Antibody Fv design against a DUF4176 domain-containing protein

Target sequence: MNDVILPLGSVVALKDSDGTLLTIVSRGALTEQAGTTYYADYGAVVSPLGLVDVDEIYFFNHENIEEVVFVGYCDAQEQEFEADYPTLIASSQYPKLEITK

Starting Fv, numbered sequentially along each chain: VH: EVQLQESGPSLVKPSQTLSLTCSVTGDSVTNWRWSWIRKFPGNKLEYMGYIMSDGFTYYHPSLKSRISITRDTSKNQYYLQLNSVTTEDTATYYCARIAGRYWGQGTSVTVSS VL: DIVLTQSPATLSVTPGDSVSLSCRASQSVSIMLHWYQQKSHESPRLLIKYANERLSGIPSRFSGSGSGTDFTLSINSVETEDFGMYFCQQSYEEPFTFGGGTKLEIK

Computed backbone of the complex, before any changes:
């Protein structure tokens, strides 16, 4: 039911973490792991520091979220993207990133 | 397994300071956000405040002038201090991790002469 | 402060009945609404977070729905261990606030 993708600017903490807060900056972006390209539901940066290093974007999926601290800006355009997102990723030629730990 | 346990006095006189300790096992008080919540007679719950992983604190505005939440990372404990108590501060006090899954058992505090 | 109004204040039922508990917010809280159960002499127990996300270990007879201002906790086929107080809580805007509770009791 809360399988709806979160807006950009949402602040979250991940399962199996120390509770570090992350600000979401991408949805459905591609990332590479061990030479294979995957999509991830989210890319995020450490709050409140932001993008300190251009290579320090953390990728994870909706099911990896333990806590939502803030839900980002959500207008009609964002609602349409959220509604379309499942169709968008279902057509992806890339596998979903898997985080086992 | 994360576990929380409150400790402190069960009786405090008006105008004194209420001091409570939450002892945490299974995680570090430097992780996540750690909160104090109280339940008044009559089943009214109040979220008093929290301390963040970096030490930042948030306090309910009605309590801000007399509340303090601190921690001791070497003992893995965090604390509630509530100054100048009145009988209206009589409640059961809980510590909890803000994600809501982990609560202490609660400690009953009566403020009375 | 965001006021959460729970109804009914008391709900008397027989085990096996299905029930719905209401929580209404004085302004939108998006999905930042959580449901707790509290039995006598126990700590609150988180059942549902973010309107509809059931925690692991919570029986599937519990479900949550809603967003914005109107939220519902549903219990399908109440069991004897379900009797007690139920509270909603919002984490959308500080100060975080709780509803006044609904007492679920045996008829």
């Amino acid at each position: 039911m809360n399988d709806v993708i979160l807006p950009l600017g949402s602040v979250v903490a991940l399962k199996d973490s120390d509770g570090t807060l992350l600000t979401i900056v991408s949805r459905g972006a591609l990332t590479e792991q061990a030479g294979t390209t995957y999509y991830a539901d989210y890319g995020a940066v450490v709050s409140p520091l932001g993008l300190v290093d251009v290579d320090e974007i953390y990728f994870f999926n909706h099911e990896n979220i333990e806590e939502v601290v803030f839900v980002g800006y959500c207008d009609a355009q964002e609602q349409e993207f959220e509604a379309d997102y499942p169709t968008l990723i279902a057509s992806s030629q890339y596998p979903k990133l898997e985080i086992t730990k | 397994e994360v576990q929380l346990q409150e400790s402190g006095p069960s009786l405090v006189k008006p105008s004194q300071t209420l001091s409570l300790t939450c002892s945490v096992t299974g995680d570090s008080v430097t992780n996540w956000r750690w909160s104090w919540i109280r339940k008044f007679p009559g089943n009214k719950l109040e979220y008093m405040g929290y301390i963040m992983s970096d030490g930042f604190t948030y306090y309910h505005p009605s309590l801000k002038s007399r509340i303090s939440i601190t921690r001791d990372t070497s003992k893995n404990q965090y604390y509630l201090q509530l100054n100048s108590v009145t009988t209206e501060d009589t409640a059961t006090y809980y510590c909890a991790r803000i994600a809501g899954r982990y609560w202490g058992q609660g400690t009953s505090v009566t403020v009375s002469s | 402060d965001i006021v959460l109004t729970q109804s009914p204040a008391t709900l008397s039922v027989t085990p096996g009945d299905s029930v719905s508990l209401s929580c209404r917010a004085s302004q939108s809280v998006s999905i930042m609404l959580h449901w707790y159960q509290q039995k006598s002499h126990e700590s609150p127990r988180l059942l549902i977070k973010y309107a509809n996300e059931r925690l692991s270990g919570i029986p599937s007879r519990f479900s949550g729905s809603g967003s914005g201002t109107d939220f519902t906790l549903s219990i399908n086929s109440v069991e004897t261990e379900d009797f007690g107080m139920y509270f909603c809580q919002q984490s959308y805007e500080e100060p975080f606030t709780f509803g006044g509770g609904t007492k679920l009791e045996i008829k």

Every structure and outcome here reflects a computed view of the interface, not a laboratory measurement.

1. The thing to know about VH I98G with VL S30F is that the pair is predicted to strengthen the interaction with the target. In CDR-L1, VL S30 only grazes target V71, whereas the phenylalanine packs against target V4, L6, P7, V71 and E82. In CDR-H3, VH position 98 makes marginal contact with target E67 both before and after. Elsewhere, VL I31 settles against target V4, and salt bridges form from VH R97 to target E66 and from VL E53 to target K15. VH W32 loses its backbone hydrogen bond with target D18, and VL M32 its packing on target V69. An aromatic ring covering a mostly hydrophobic patch is a plausible source of the gain, although the two substitutions are not tested separately. Both are carried forward, and this variant becomes the parent sequence.

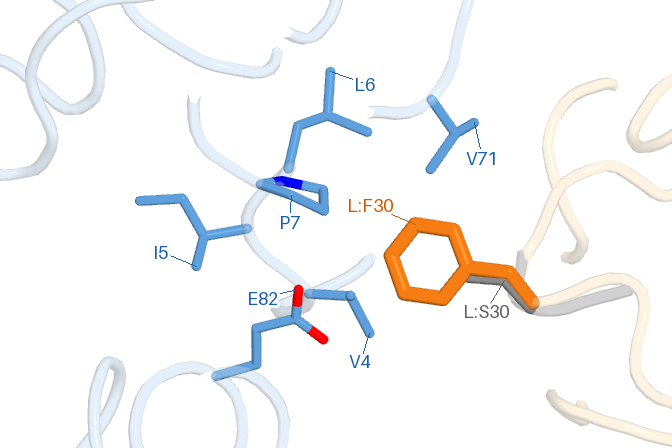
VL S30F beside target V4, L6, P7, V71 and E82, with the old binder laid onto the new pose, the old side chain in gray, the new one in orange and target residues in blue. Dashes in these pictures mark polar contacts in a single prediction; the description keeps to bonds found in a majority of the models.

2. The complex between the target and the VH R33H, VH G98K variant is predicted to hold together far less tightly than that of the parent sequence. VH R33, in CDR-H1, forms a salt bridge with target E67, while the shorter, mostly neutral histidine only brushes target L21 and E67. The new CDR-H3 lysine makes its own salt bridge to target E67, and VH A99 packs there too, but VL F30 loses its packing on target E82. This suggests that a positive charge supplied from another loop is no simple replacement for the arginine, though the lysine may carry its own cost. Neither substitution is kept.

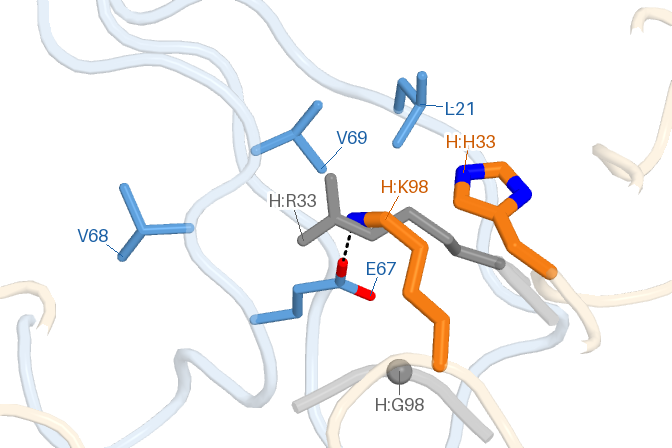
VH R33H and VH G98K with target L21, E67, V68 and V69.

3. By the prediction, VL I31R with VL Y50W leaves the binder holding the target far less tightly. In the parent sequence, VL I31 of CDR-L1 rests on target V4. VL Y50 of CDR-L2 packs against target E67 and V68 and hydrogen bonds to target N2 and the V68 backbone. The variant cannot be placed reliably, so its contacts are unknown. Arginine brings a charge to a hydrophobic contact, and tryptophan is larger than tyrosine and lacks its hydroxyl, so either could be responsible. The parent sequence stands.

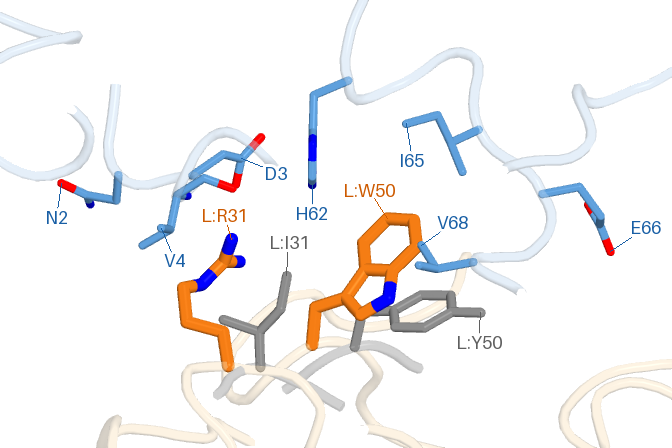
VL Y50W and VL I31R near target N2, V4, E66 and V68.

4. The VH R33H, VL M32Y variant is one to drop, with much worse predicted binding. It gives up the arginine that pairs with target E67 and replaces the CDR-L1 methionine lying against target V68 and V71. No dependable binding geometry emerges. A rigid tyrosine ring may fit those valines less well than flexible methionine does, but VH R33H is shared with trial 2, which makes the missing salt bridge a suspect in both.

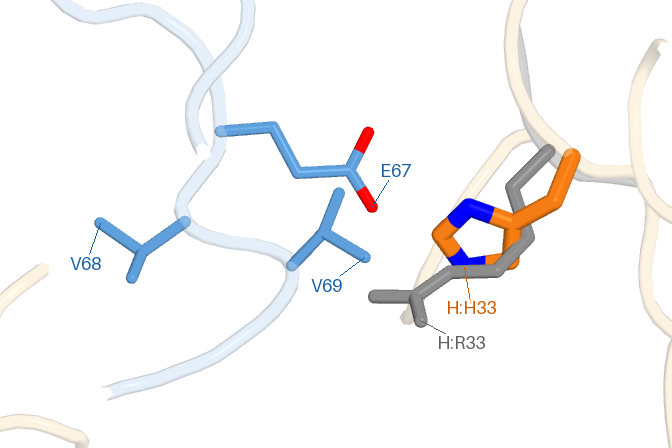
VH R33H by target E67, V68 and V69, with the variant laid onto the pose of the parent sequence.

5. For the VL E53W, VL Y92W variant, we'd expect binding to be far weaker than that of the parent sequence. VL E53 in CDR-L2 pairs with target K15, and VL Y92 in CDR-L3 leans on target V71. With two tryptophans, the position of the Fv on the target is uncertain. The first removes the negative charge facing the lysine and the second adds bulk beside a small valine, and this trial cannot apportion the loss between them. Both are discarded.

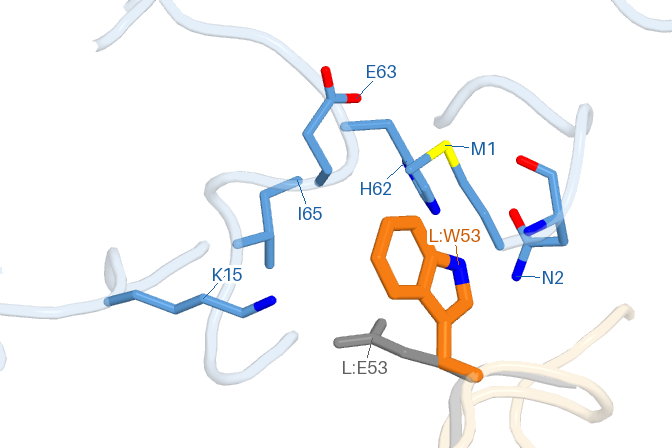
VL E53W superimposed on the earlier pose, near target M1, N2, K15 and I65.

6. The thing to know about VH R101P with VL F30M is that the pair weakens the modelled interaction. VH R101, in CDR-H3, both packs against target E66 and forms a salt bridge with it, whereas proline has no charge and hardly reaches it. Methionine at VL position 30 retains target P7 and V71 but gives up V4, L6 and E82, apparently covering the patch less fully than the broad phenyl ring. A charged contact and a hydrophobic one erode together, and both may contribute. The parent sequence is unchanged.

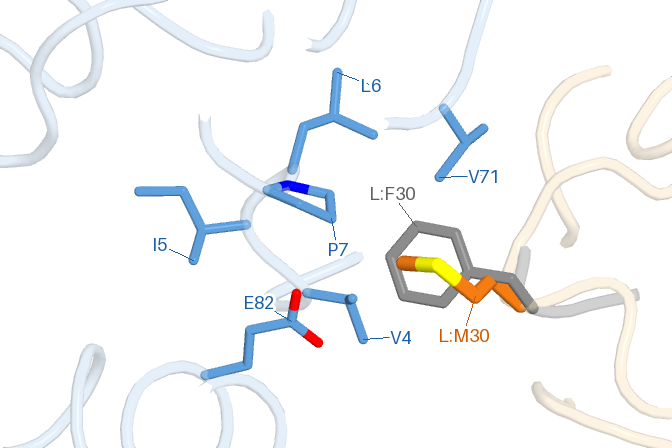
VL F30M with target V4, L6, P7, V71 and E82.

7. The complex between the target and the VL E53S, VL Y92I variant is computed to be much weaker than that of the parent sequence. Serine is short and neutral, so it cannot reproduce the salt bridge to target K15. Isoleucine could in principle still offer a hydrophobic surface to target V71, but the structure is too uncertain to show whether it does. Taken with trial 5, both a large and a small replacement of VL E53 accompany a large loss, which hints that its charge matters, although VL position 92 changes in both trials. Neither substitution is retained.

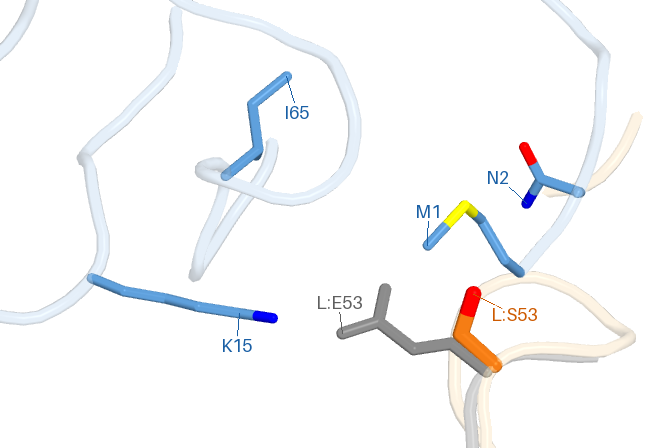
VL E53S near target M1, N2, K15 and I65, with the variant overlaid on the earlier pose.

8. VH R33F with VL Y50F is expected to leave the binder gripping the target far less tightly. At VH position 33, phenylalanine has no charge to offer target E67. At VL position 50, it preserves the ring that lies against target E67 and V68 but removes the hydroxyl, the likely donor to the V68 backbone. Even a conservative substitution can thus remove a specific polar contact. With the arginine also gone and no trustworthy pose, the hydroxyl's own worth remains open, and the variant is set aside.

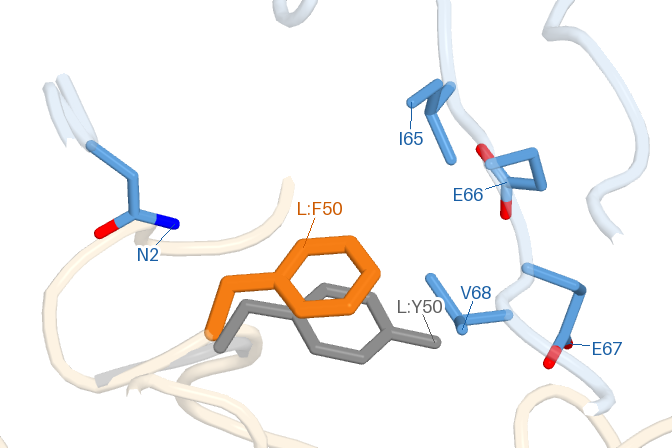
VL Y50F beside target N2, I65, E66, E67 and V68.

9. The VH N31F, VH R33L variant is dropped, as it is predicted to bind much worse. Both positions lie in CDR-H1, where VH N31 rests against target D18 and VH R33 pairs with target E67. The prediction does not settle on a bound arrangement for the variant. Two hydrophobic side chains replace polar ones that face acidic residues, a likely mismatch because carboxylates are costly to bury without polar partners.

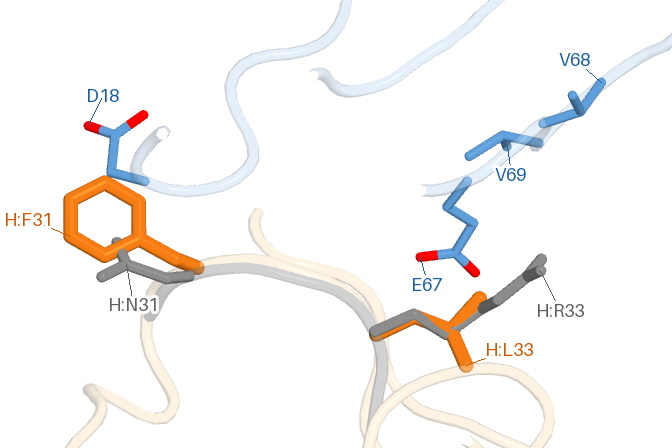
VH R33L and VH N31F laid onto the earlier pose, with target D18, E67, V68 and V69.

10. For the VH G98Y, VL N52M variant, we'd expect much weaker binding than for the parent sequence. VL N52 in CDR-L2 packs against target N2 and hydrogen bonds with it, including to its backbone, and methionine lacks the amide for such bonds. VH G98 only skims target E67, and a tyrosine there could crowd the interface or reshape CDR-H3. Both explanations are inferences, since the variant has no reliable placement. The parent sequence stays.

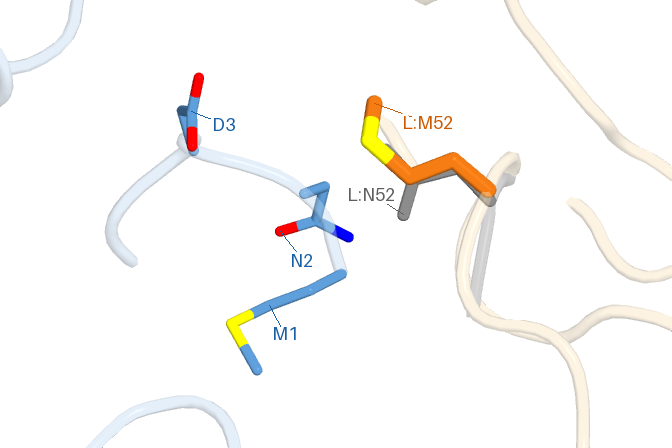
VL N52M next to target M1, N2 and D3, with the variant superimposed on the earlier pose.

11. The thing to know about VH W34R with VL Y92L is that the pair strengthens the predicted interaction. VH position 34, in CDR-H1, has no persistent target contact as either tryptophan or arginine. Leucine at VL position 92 packs against target V71 as tyrosine does, so that contact needs no aromatic ring. Elsewhere, VH A99 gains packing on target E67, while VH R97 loses its salt bridge to target E66 and VL F30 its packing on target E82. These contacts do not readily explain the improvement, and neither substitution can be credited alone. Both enter the parent sequence.

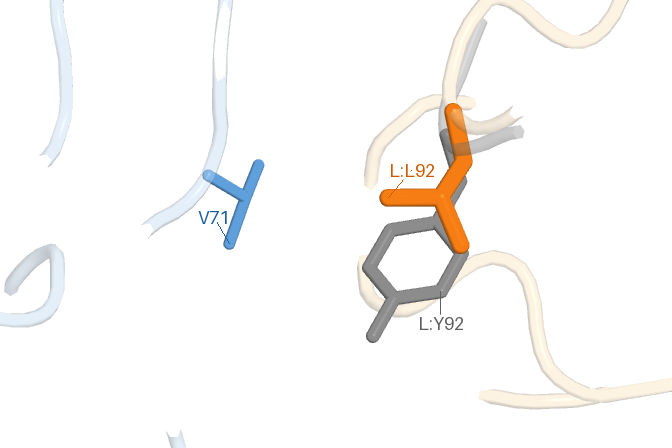
VL Y92L beside target V71.

12. The complex between the target and the VH G98N, VH A99L variant is modelled as less tight than that of the new parent sequence. Asparagine adds a hydrogen bond to target E67, which glycine scarcely contacts. Next to it in CDR-H3, however, alanine's packing on the same glutamate dwindles to a glancing contact with leucine. The added bond may not repay the lost packing or the loss of glycine's backbone freedom, and a larger side chain evidently need not make more contact. Neither substitution is carried forward.

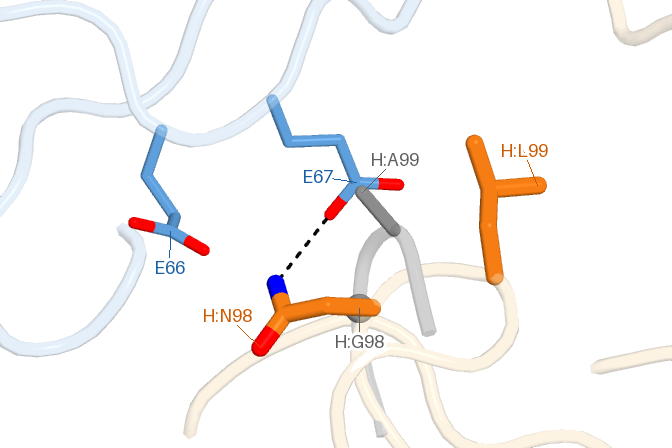
VH G98N and VH A99L with target E66 and E67.

13. As computed, VL F30K with VL Y50R leaves the binder holding the target much less tightly. VL F30 covers target V4, L6, P7 and V71, while VL Y50 lies against target E67 and V68 and bonds to the V68 backbone. Flexible cations replace both rings, and no credible pose results. Lysine seems poorly suited to the nonpolar patch, and any attraction between arginine and the nearby target glutamates appears insufficient to compensate. The variant is rejected.

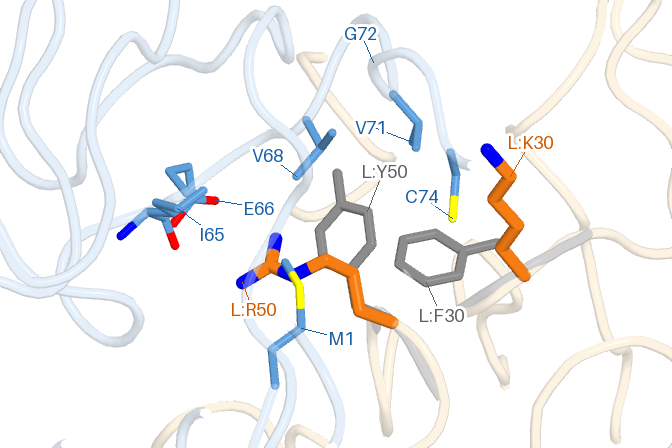
VL Y50R and VL F30K overlaid on the earlier pose, near target I65, E66, V68 and V71.

14. The VL K49V, VL E53Q variant is another to drop, with far worse modelled binding. VL K49 is a framework residue, yet it forms a salt bridge with target E66 and hydrogen bonds to its backbone, and a valine side chain can do neither. Glutamine roughly preserves the shape of VL E53 but removes the charge paired with target K15. The variant's contacts cannot be read with confidence, though losing two salt bridges at once is a reasonable explanation.

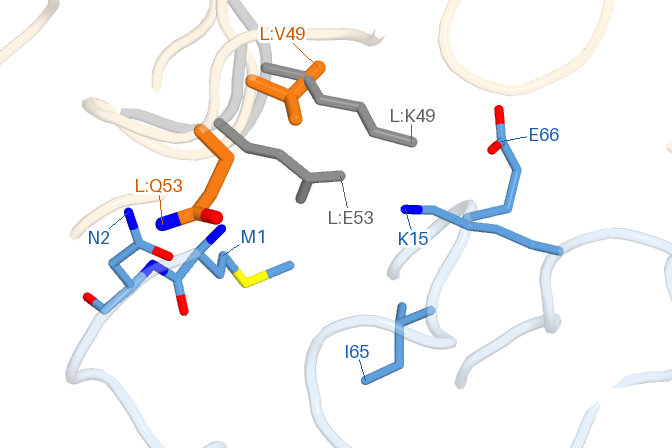
VL E53Q and VL K49V laid onto the earlier pose, with target N2, K15, I65 and E66.

15. For the VH N31E, VH R33L variant, we'd expect binding to fall far below that of the parent sequence. VH R33 now packs against target V69 as well as pairing with target E67, and leucine could at most replace the packing. Glutamate at VH position 31 puts a negative charge where asparagine meets target D18, which may add repulsion. The bound arrangement is again unresolved, and neither substitution is kept.

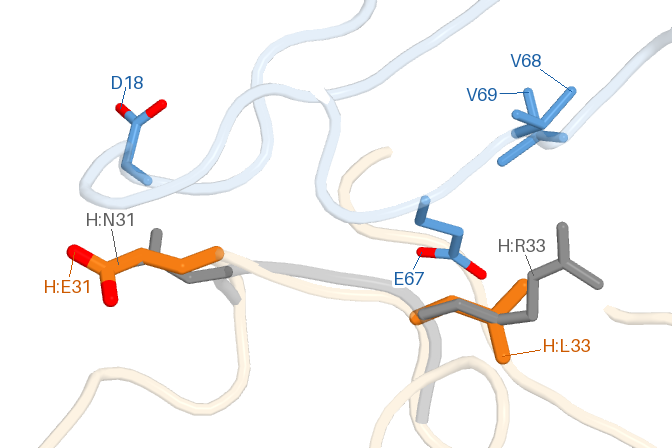
VH R33L and VH N31E superimposed on the earlier pose, near target D18, E67 and V69.

The best design is the variant from trial 11, which carries VH W34R, VH I98G, VL S30F and VL Y92L. It is predicted to bind far better than the starting Fv, and its interface is modelled with confidence.

Final Fv: VH: EVQLQESGPSLVKPSQTLSLTCSVTGDSVTNWRRSWIRKFPGNKLEYMGYIMSDGFTYYHPSLKSRISITRDTSKNQYYLQLNSVTTEDTATYYCARGAGRYWGQGTSVTVSS VL: DIVLTQSPATLSVTPGDSVSLSCRASQSVFIMLHWYQQKSHESPRLLIKYANERLSGIPSRFSGSGSGTDFTLSINSVETEDFGMYFCQQSLEEPFTFGGGTKLEIK

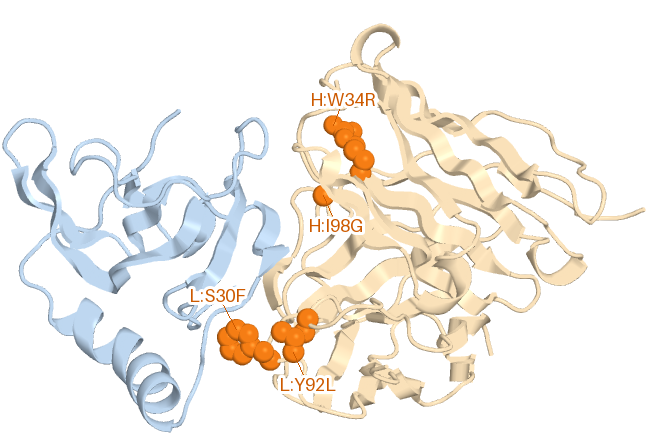
The whole final complex, with the target in pale blue, the binder in pale orange and side chains that differ from the start as orange spheres.

The predictions favor a binder that matches the target's charges and covers its hydrophobic patch. The charged contacts come from basic side chains at VH R33, facing target E67, and at VH R101 and VL K49, facing target E66, plus the acidic VL E53 facing target K15. Target V4, L6, P7 and V71 suit a broad nonpolar ring at VL F30, with hydrophobic support nearby from VL I31, VL M32 and VL L92. VL Y50 and VL N52 supply hydrogen bonds to the target backbone at V68 and N2, while the polar VH N31 and aromatic VH W32 pack around target D18. Small residues appear preferable at VH positions 98 and 99.

Because the substitutions come in pairs, each single-position preference is an inference. The most consistent warnings are against replacing VH R33, VL Y50 or VL E53, since every variant that does so has far weaker predicted binding. The predictions also lean against placing charges on the hydrophobic patch, removing the basic partners of target E66, and adding bulk at VH G98 and VH A99.